Researcher: The binder, an antibody Fv, covers a stretch of beta sheet and the flanking helices and loops on ribosomal protein uL18 from Nitratidesulfovibrio vulgaris.

The target is: MTMTKNDARKRRKVRIRKKIAGSTERPRLVVYRSNLHVYAQIVDDATGATLVATSTLAIGKAQAGAHCNKAGAELVGKEIARLAGEKSIKRVVFDRNGYLYHGRIKAVADGAREGGLEF

The starting design is: VH: QVQLQQSGPRLVRPSQTLSLTCAISGDSGYRFFAASSWIRQSPSRGLEWLGRTHPIFRGGNKYAVSVESRITVNPDTSRNQFTLQLNSVTPEDTALYYCARRVPIPGSPELSEYWGQGTLVTVSS VL: QSALTQPASVSGSPGQSITISCTGTSSDIGRYNHVHWYQQHPDKAPKVLLYEVSKRASGVSSRFSGSKSGNTASLTISGLQAEDQADYHCQSVARNGEWVFGGGTKLTVL

Folding the sequences together gives this model.
């Protein structure tokens, strides 16, 4: 059961990579979800550089209540947008990283848009 | 404080596989963010980047063209380690090998960069 | 053959300022602000001195500063001290995502 879900996500992840590519001018906002935390990064695919990153774990060390749920995912979205603003990043391409676009993944996107990122 | 500790053999025979391990401590909150690289240094070539891995994002593994047919860099996030495998080595692969990791600073748009102590590997019969 | 060009050596007397250049192309230094500088003492690993052209790593003296113009990045060390004697390497990222290094500069403090 669990191996089948992870294998399906890996196959979706490969397919998505073929169609979603960031650039230096419009970098890629990619999400990852573990059992315990939600992670987000903005990467420049041309150089392989991580431009900014955050997670419910990083936020939780600085702020109580950041957990791996929809509220925590929304905080991740807002925080990645704030960090992006400090580096003058306004437009990104969103990469759901093989996850379905709902729940915590959608909450990251919603928070990021609320924080000012365009995608 | 983040520390990178390298381990692996110091002598490898030609045509064999060079395998090194880099273990990280002090960064438990950031292991899924960090791009991790192997770099080597020799008198004739100076510092030479070999490749990187990033455990969770597309395009995470990238290798230098000069070694891409022979190299693999693998993360082991459960042990907070990453490894280098370089196949079919020759004496020209003799060098001081370093691992390095760039780690996000919490609450900041900036990253910190940490290097291992270095492992001198000699490829000789 | 490094992708970035640095002078092989520079020298200066204590108290002076020196500048080390790092010249690349429009595909690396001229395109990206991912220029890093490393200090390396004998038998030690390189240590990050500056990152993203001009930002100092934690604990690095304000005597170290960086800039770039066009395809050339520069490291300036003011108030030169004996402990600054080391090798200095610049690093950037090429368009294909590879890290590229300069050939290194040996700084001698006279």
């Amino acid at each position: 059961m669990t191996m089948t879900k992870n294998d399906a996500r890996k196959r979706r992840k490969v397919r998505i990579r073929k169609k979603i590519a960031g650039s230096t001018e419009r970098p890629r906002l990619v999400v990852y979800r573990s059992n315990l935390h939600v992670y987000a990064q903005i990467v420049d695919d041309a150089t392989g550089a991580t431009l900014v990153a955050t997670s419910t774990l990083a936020i939780g060390k600085a702020q109580a209540g950041a957990h791996c749920n929809k509220a925590g995912a929304e905080l991740v979205g807002k925080e990645i947008a704030r960090l992006a603003g400090e580096k003058s990043i306004k437009r990104v391409v969103f990469d759901r990283n093989g996850y379905l676009y709902h729940g915590r993944i959608k909450a990251v996107a919603d928070g990021a848009r609320e924080g000012g990122l365009e995608f | 404080q983040v520390q990178l500790q390298q381990s692996g053999p110091r002598l490898v025979r030609p045509s064999q596989t060079l395998s090194l391990t880099c273990a990280i401590s002090g960064d438990s909150g950031y292991r899924f963010f960090a791009a991790s690289s192997w770099i080597r240094q020799s008198p004739s070539r100076g510092l030479e980047w070999l490749g990187r891995t990033h455990p969770i994002f597309r395009g995470g593994n990238k290798y230098a063209v000069s070694v891409e047919s022979r190299i693999t860099v693998n993360p082991d996030t459960s042990r907070n380690q990453f490894t280098l495998q370089l196949n079919s080595v020759t004496p020209e692969d003799t060098a001081l090998y370093y691992c390095a990791r760039r780690v996000p600073i919490p609450g900041s748009p900036e990253l910190s960069e940490y290097w291992g102590q270095g492992t001198l590997v000699t490829v000789s019969s | 053959q490094s992708a970035l060009t640095q002078p092989a050596s520079v020298s200066g007397s204590p108290g002076q300022s020196i500048t080390i250049s790092c010249t690349g192309t429009s595909s690396d230094i001229g395109r990206y602000n991912h220029v890093h500088w490393y200090q390396q003492h004998p038998d030690k690993a390189p240590k990050v001195l500056l990152y993203e052209v001009s930002k100092r790593a934690s604990g690095v003296s304000s005597r170290f500063s960086g800039s770039k113009s066009g395809n050339t990045a520069s490291l300036t060390i003011s108030g030169l001290q004996a402990e600054d004697q080391a090798d200095y390497h610049c690093q950037s990222v090429a368009r294909n995502g590879e890290w590229v290094f300069g050939g290194g500069t040996k700084l001698t403090v006279l």

Modeller: Everything said here about binding, structures and outcomes alike, is computed rather than measured. Binder residues carry HC or LC, for heavy or light chain, and unlabelled residues are the target's; numbering is sequential along each chain. Each round mutates the parent, the best design so far.

Researcher: HC Phe33 packs against Tyr39, Ala53, Thr54 and Ser55, HC His54 hydrogen-bonds to Gln41 and Thr50, and LC Tyr32 rests on Thr47. Are HC Phe33Ser, HC His54Leu and LC Tyr32Thr together expected to enhance or reduce affinity?

Modeller: They are expected to reduce it. HC Ser33 only grazes the sheet, HC Leu54 meets Gln41 without hydrogen bonding, and LC Thr32 leaves Thr47. Lost aromatic packing probably contributes.

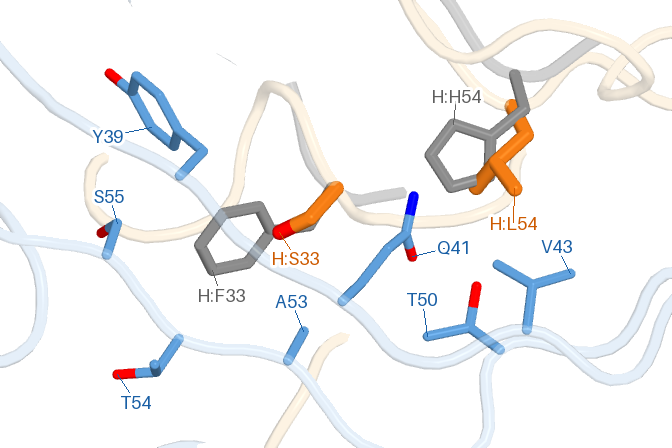
HC Phe33Ser and HC His54Leu near Tyr39, Gln41 and Thr50, with old side chains gray, new ones orange and target residues blue. Dashes in these pictures mark polar contacts in a single prediction; some don't hold up in repeat predictions, and the text doesn't count them.

Researcher: HC Arg52 touches Gly48, HC Arg58 hydrogen-bonds to the Arg17 and Ile20 backbones, and HC Pro109 lies against Leu83, Glu86 and Lys87. Is the binder improved by HC Arg52Asn, HC Arg58Trp and HC Pro109Tyr?

Modeller: It appears not; predicted binding worsens. The pose shifts, HC Asn52 loses contact and HC Tyr109 keeps only Leu83. HC Trp58 packs around Arg17, perhaps a poor exchange for hydrogen bonds.

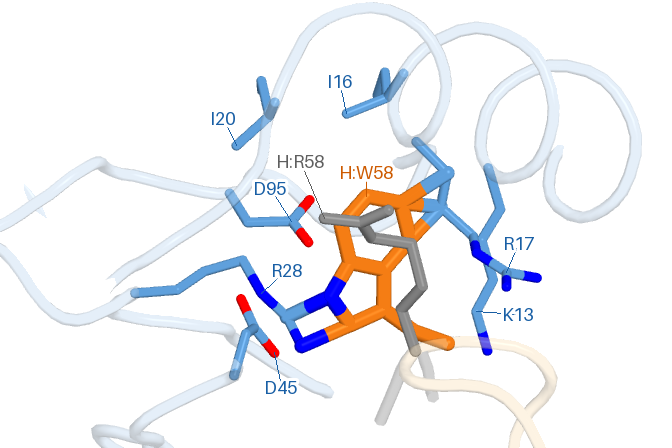
HC Arg58Trp beside Ile16, Arg17, Ile20 and Arg28.

Researcher: HC Ser108 brushes Leu83, beside that proline. With HC Ser108Met and HC Pro109Lys, plus HC Phe33Gly on the sheet, would the binder lose grip?

Modeller: Yes, its predicted grip loosens greatly, and no reliable pose emerges. Removing the ring and putting a positive charge near Lys87 are both possible causes.

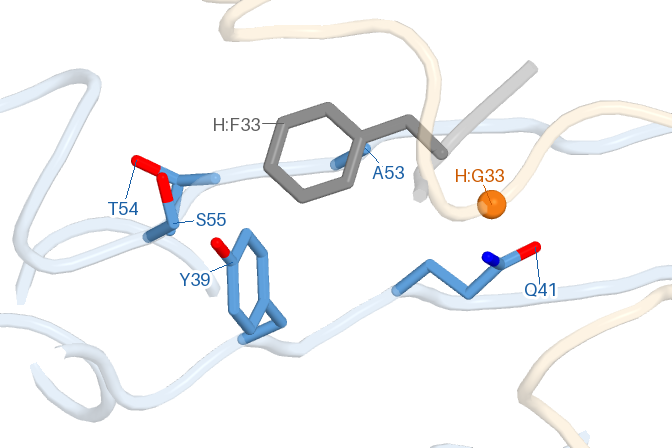
HC Phe33Gly with Tyr39, Ala53 and Thr54.

Researcher: The HC Gly107 backbone bonds to Arg82. How's binding affected by HC Gly107Tyr, with HC Phe33Gln and HC His54Tyr at the sheet contacts?

Modeller: Negatively, in the prediction. HC Tyr107 and HC Tyr54 keep the old hydrogen bonds, while HC Gln33 touches Tyr39 and Ala53 and bonds to target backbone. Polar contacts may not replace a hydrophobic ring, though packing on Leu83 and Thr47 also suffers.

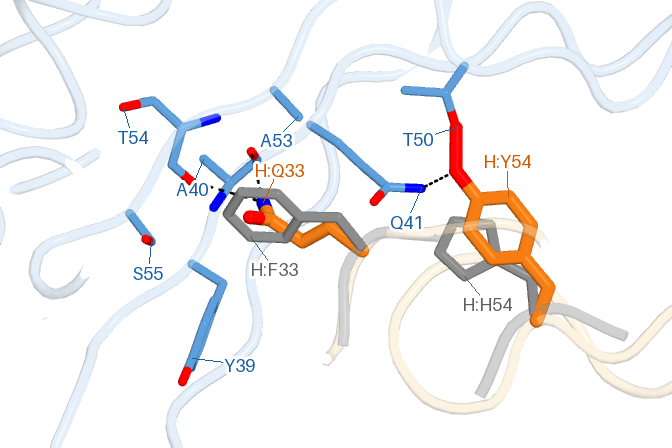
HC Phe33Gln and HC His54Tyr near Tyr39, Gln41 and Thr50.

Researcher: HC Gly29 skims Leu57 and Lys61, and HC Phe57 sits on Val43. What happens with HC Gly29Asp and HC Phe57Tyr, plus HC His54Asn beside Gln41 and Thr50?

Modeller: Modelled binding deteriorates. HC Asp29 forms a salt bridge with Lys61, HC Tyr57 adds Arg28 and Val30, and HC Asn54 bonds only to Gln41. Meanwhile HC Phe32 comes off the target's Tyr32 and Tyr39, which may outweigh the gains.

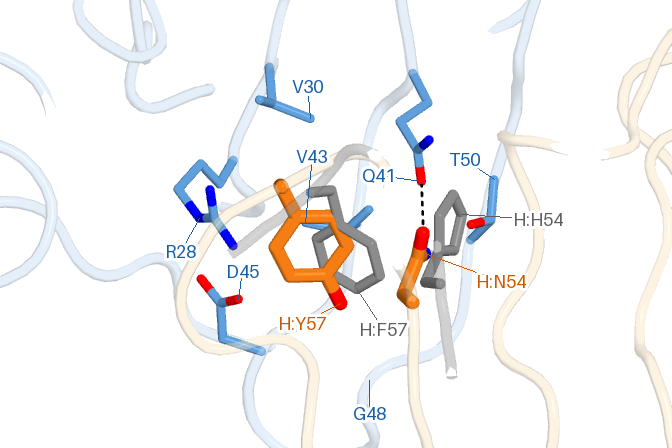
HC Phe57Tyr and HC His54Asn near Arg28, Val30, Gln41 and Val43.

Researcher: In the parent, HC Phe32 holds those tyrosines. Is HC Phe32Met harmful or helpful, alongside HC Gly29Ile near Lys61 and HC Arg58Met at the Arg17 contact?

Modeller: Very harmful, the prediction suggests. There is no dependable pose to interpret, but methionine offers neither an aromatic face nor arginine's hydrogen-bond donors.

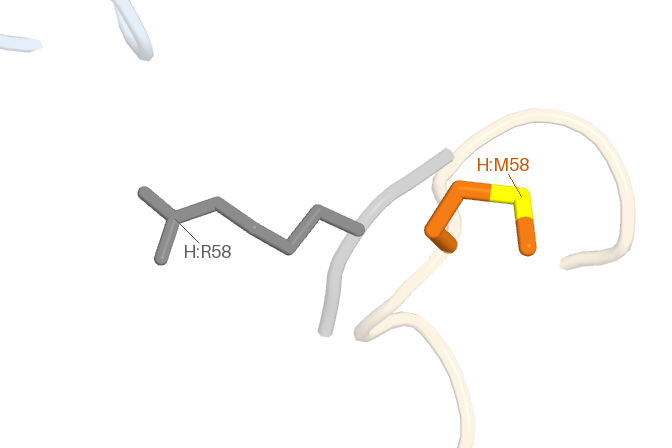
HC Arg58Met, with the old binder laid onto the new pose and no target residue close enough to draw.

Researcher: HC His54 still bonds to Gln41 and Thr50, HC Leu111 grazes Thr50 and Leu51, and LC His34 has no stable contact. Should HC His54Asn, HC Leu111Thr and LC His34Tyr enhance or reduce affinity?

Modeller: They are expected to enhance it, and this becomes the parent. HC Asn54 bonds to Gln41, HC Thr111 sits clear, and LC Tyr34 brushes Thr47 and Ala49. These contacts don't explain the gain.

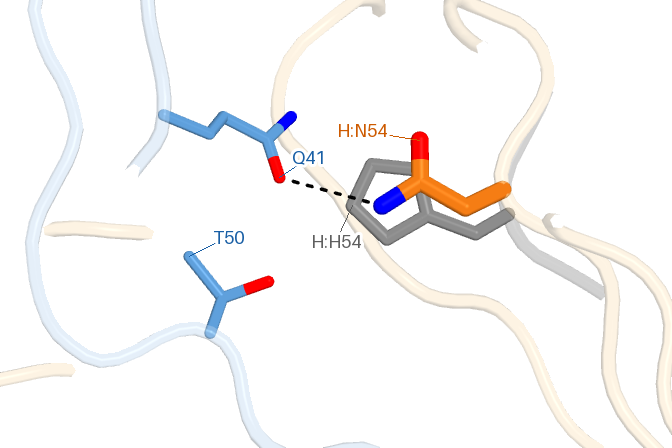
HC His54Asn beside Gln41 and Thr50.

Researcher: Now HC Ala34 lacks a steady partner, HC Phe57 covers Arg28, Val30 and Val43, and HC Pro109 meets Glu86 and Lys87. Do HC Ala34Gly, HC Phe57Tyr and HC Pro109Thr improve the binder?

Modeller: It appears so in the prediction, and all three carry forward. HC Tyr57 and HC Thr109 keep the same packing partners, and HC Gly34 approaches Gln41. HC Gly107 gains a backbone bond to Ala53 and LC Tyr34 settles on Thr47, suggesting a closer fit overall.

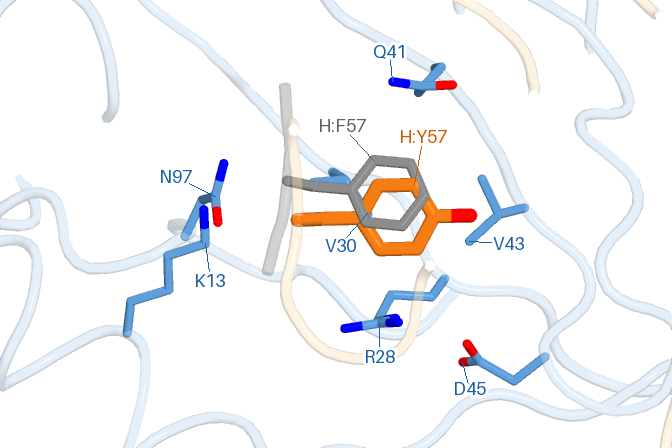
HC Phe57Tyr against Arg28, Val30 and Val43.

Researcher: HC Tyr57 covers that patch, while LC Tyr32 and LC Tyr34 press on Thr47. Would HC Tyr57Asn, LC Tyr32Ser and LC Tyr34Thr cost the binder grip?

Modeller: Yes, its modelled grip loosens. HC Asn57 bonds to Arg28 but leaves the valines, and both LC replacements hardly reach Thr47. Small polar groups probably cannot fill the space the rings occupy.

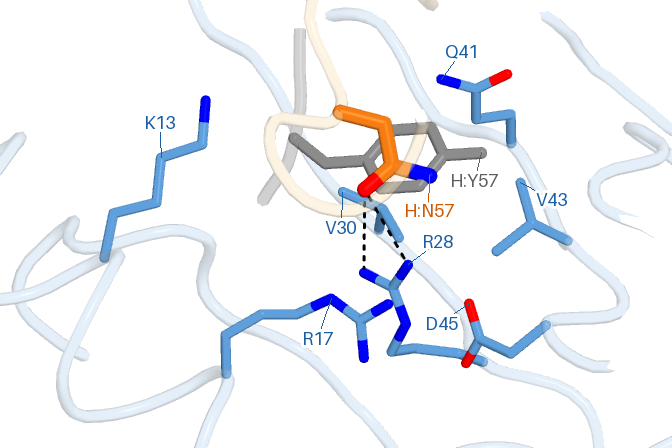
HC Tyr57Asn near Arg28, Val30 and Val43.

Researcher: HC Pro106 lightly touches Ala53 and Ala58, HC Ser108 Val52 and Leu83, and LC Gly97 Ala46 and Thr47. How's binding affected by HC Pro106Ile, HC Ser108Thr and LC Gly97Lys?

Modeller: Predicted binding isn't really affected, so the parent stays. HC Ile106 packs against Ala53 and Ala58, LC Lys97 against Ala46, and HC Thr108 remains peripheral. Losing the backbone bond to Ala53 may offset this.

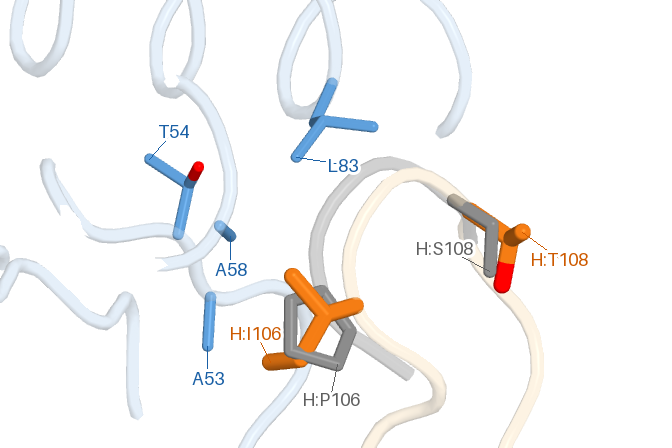
HC Pro106Ile and HC Ser108Thr near Ala53, Ala58 and Leu83.

Researcher: HC Gly60 and LC Ser54 make no lasting contact, and LC Arg95 skims Ala46. What happens with HC Gly60Ala, LC Ser54Asn and LC Arg95Ser?

Modeller: Computed binding slips slightly. None of the new residues engages the target, so the effect is probably indirect; HC Tyr57, for instance, loses Val30.

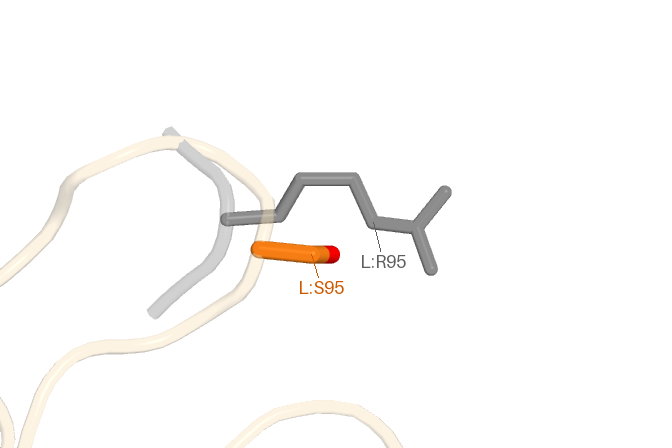
LC Arg95Ser, with no target residue near enough to show.

Researcher: HC Phe33 covers Tyr39, Gln41, Ala53 and Thr54, HC Asn54 now just grazes Gln41 and Thr50, and the HC Pro55 backbone bonds to Lys13. Are HC Phe33Leu, HC Asn54Tyr and HC Pro55Tyr harmful or helpful?

Modeller: Neither, by the prediction, so they aren't kept. HC Leu33 retains Tyr39 and Ala53, HC Tyr54 reaches Val43 and bonds to the Gly48 backbone, and HC Tyr55 disengages. Leucine may preserve enough hydrophobic packing.

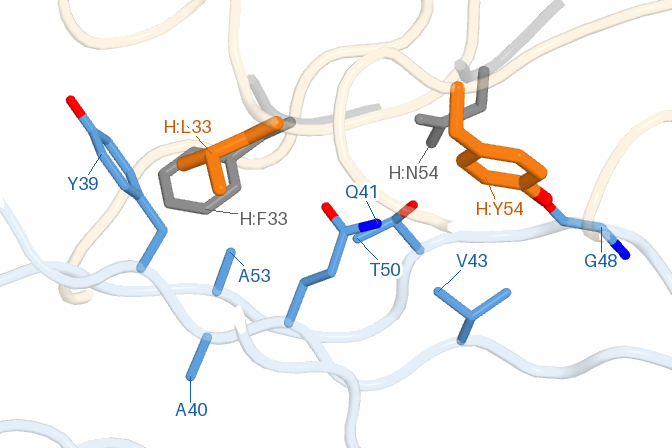
HC Phe33Leu and HC Asn54Tyr near Tyr39, Val43, Gly48 and Ala53.

Researcher: HC Ser108 brushes Val52 and Leu83, HC Glu110 has no regular partner, and LC Ala94 skims Ala46. Should HC Ser108Thr, HC Glu110Asp and LC Ala94Asn enhance or reduce affinity?

Modeller: They are expected to do neither, and the parent stands. Their contacts stay marginal or absent, which probably explains it.

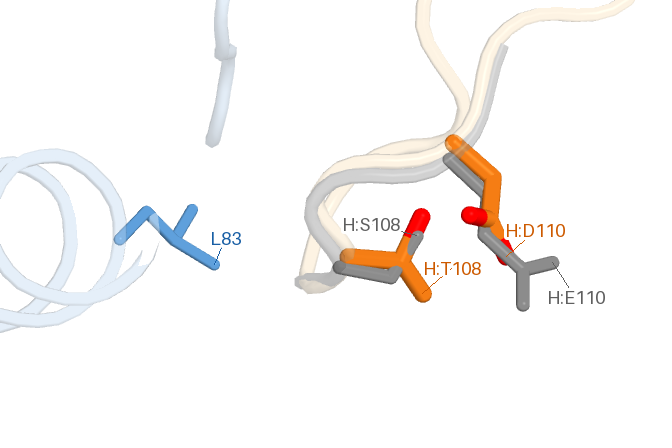
HC Ser108Thr and HC Glu110Asp with Leu83.

Researcher: HC Ala35 lacks stable contact, and LC Val93 rests on Thr47. Is the binder improved by HC Ala35Val and LC Val93Ala, with HC Ser108Thr beside Leu83?

Modeller: It appears not; predicted binding stays level, and the parent remains. HC Val35 grazes Gly48 and Thr50, HC Thr108 grazes Leu83, and LC Ala93 still meets Thr47, so a methyl group may suffice there.

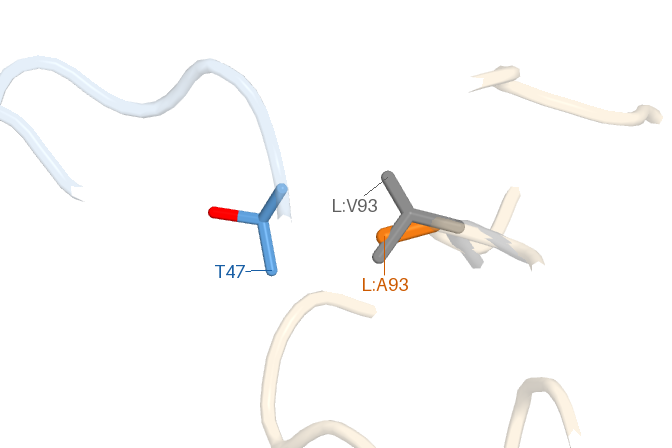
LC Val93Ala beside Thr47.

Researcher: With HC Ala35 unengaged, HC Asn54 skimming Gln41 and Thr50, and HC Ser108 brushing Val52 and Leu83, would HC Ala35Thr, HC Asn54His and HC Ser108Thr loosen the grip?

Modeller: No, the predicted grip tightens slightly, making this the parent. HC Thr35 hydrogen-bonds to the Gly48 backbone, which valine's side chain cannot do, and HC His54 bonds to Gln41. Either may help, while HC Thr108 remains marginal.

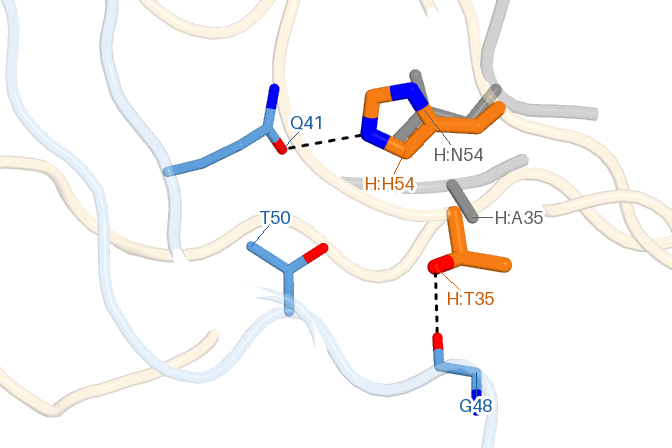
HC Asn54His and HC Ala35Thr near Gln41, Gly48 and Thr50.

Researcher: HC Gly59 grazes Arg17, Arg28 and Asp45, HC Pro104 lies on Thr50 and Ala53, and HC Thr108 skims Val52 and Leu83. How's binding affected by HC Gly59Tyr, HC Pro104His and HC Thr108Trp?

Modeller: Very negatively, as modelled. HC Tyr59 packs against Val14, Arg17 and Lys18, HC His104 bonds to the Thr50 and Leu51 backbones, and HC Trp108 scarcely reaches Leu83. HC Thr35 and HC Arg52 lose Gly48. Added bulk may distort the loops, but the contacts don't explain so large a drop.

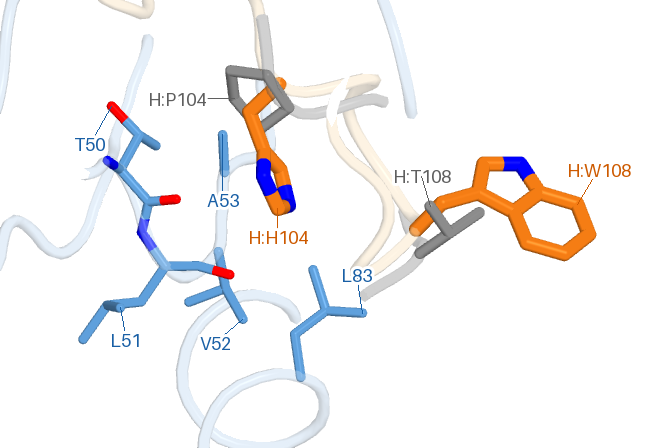
HC Pro104His and HC Thr108Trp near Thr50, Leu51, Ala53 and Leu83.

Researcher: Which design ranks best overall?

Modeller: The current parent, predicted to bind far better than the start, with a confidently modelled interface. Its net mutations are HC Ala34Gly, HC Ala35Thr, HC Phe57Tyr, HC Ser108Thr, HC Pro109Thr, HC Leu111Thr and LC His34Tyr.

Its sequence is: VH: QVQLQQSGPRLVRPSQTLSLTCAISGDSGYRFFGTSSWIRQSPSRGLEWLGRTHPIYRGGNKYAVSVESRITVNPDTSRNQFTLQLNSVTPEDTALYYCARRVPIPGTTETSEYWGQGTLVTVSS VL: QSALTQPASVSGSPGQSITISCTGTSSDIGRYNYVHWYQQHPDKAPKVLLYEVSKRASGVSSRFSGSKSGNTASLTISGLQAEDQADYHCQSVARNGEWVFGGGTKLTVL

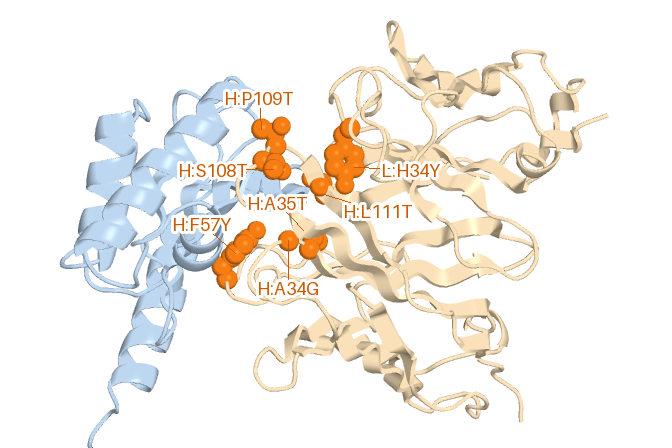
The final complex, with the target pale blue, the binder pale orange and side chains differing from the start as orange spheres.

Researcher: What does this target want from a binder?

Modeller: The mutations come in groups, so individual preferences are inferred. The predictions favor hydrophobic cover on the sheet: HC Phe32 against the target's Tyr32 and Tyr39, phenylalanine or leucine at HC 33, and an aromatic at HC 57 over Val30 and Val43. Around that, they favor LC Tyr32 and LC Tyr34 on Thr47, HC Arg58 near Arg17, and hydrogen bonds from HC Thr35 to Gly48 and HC 54 to Gln41, although HC 54 accepts several residues. They disfavor small or polar replacements for the contacting rings, replacing HC Arg58, and enlarging HC 59, HC 104 and HC 108 together.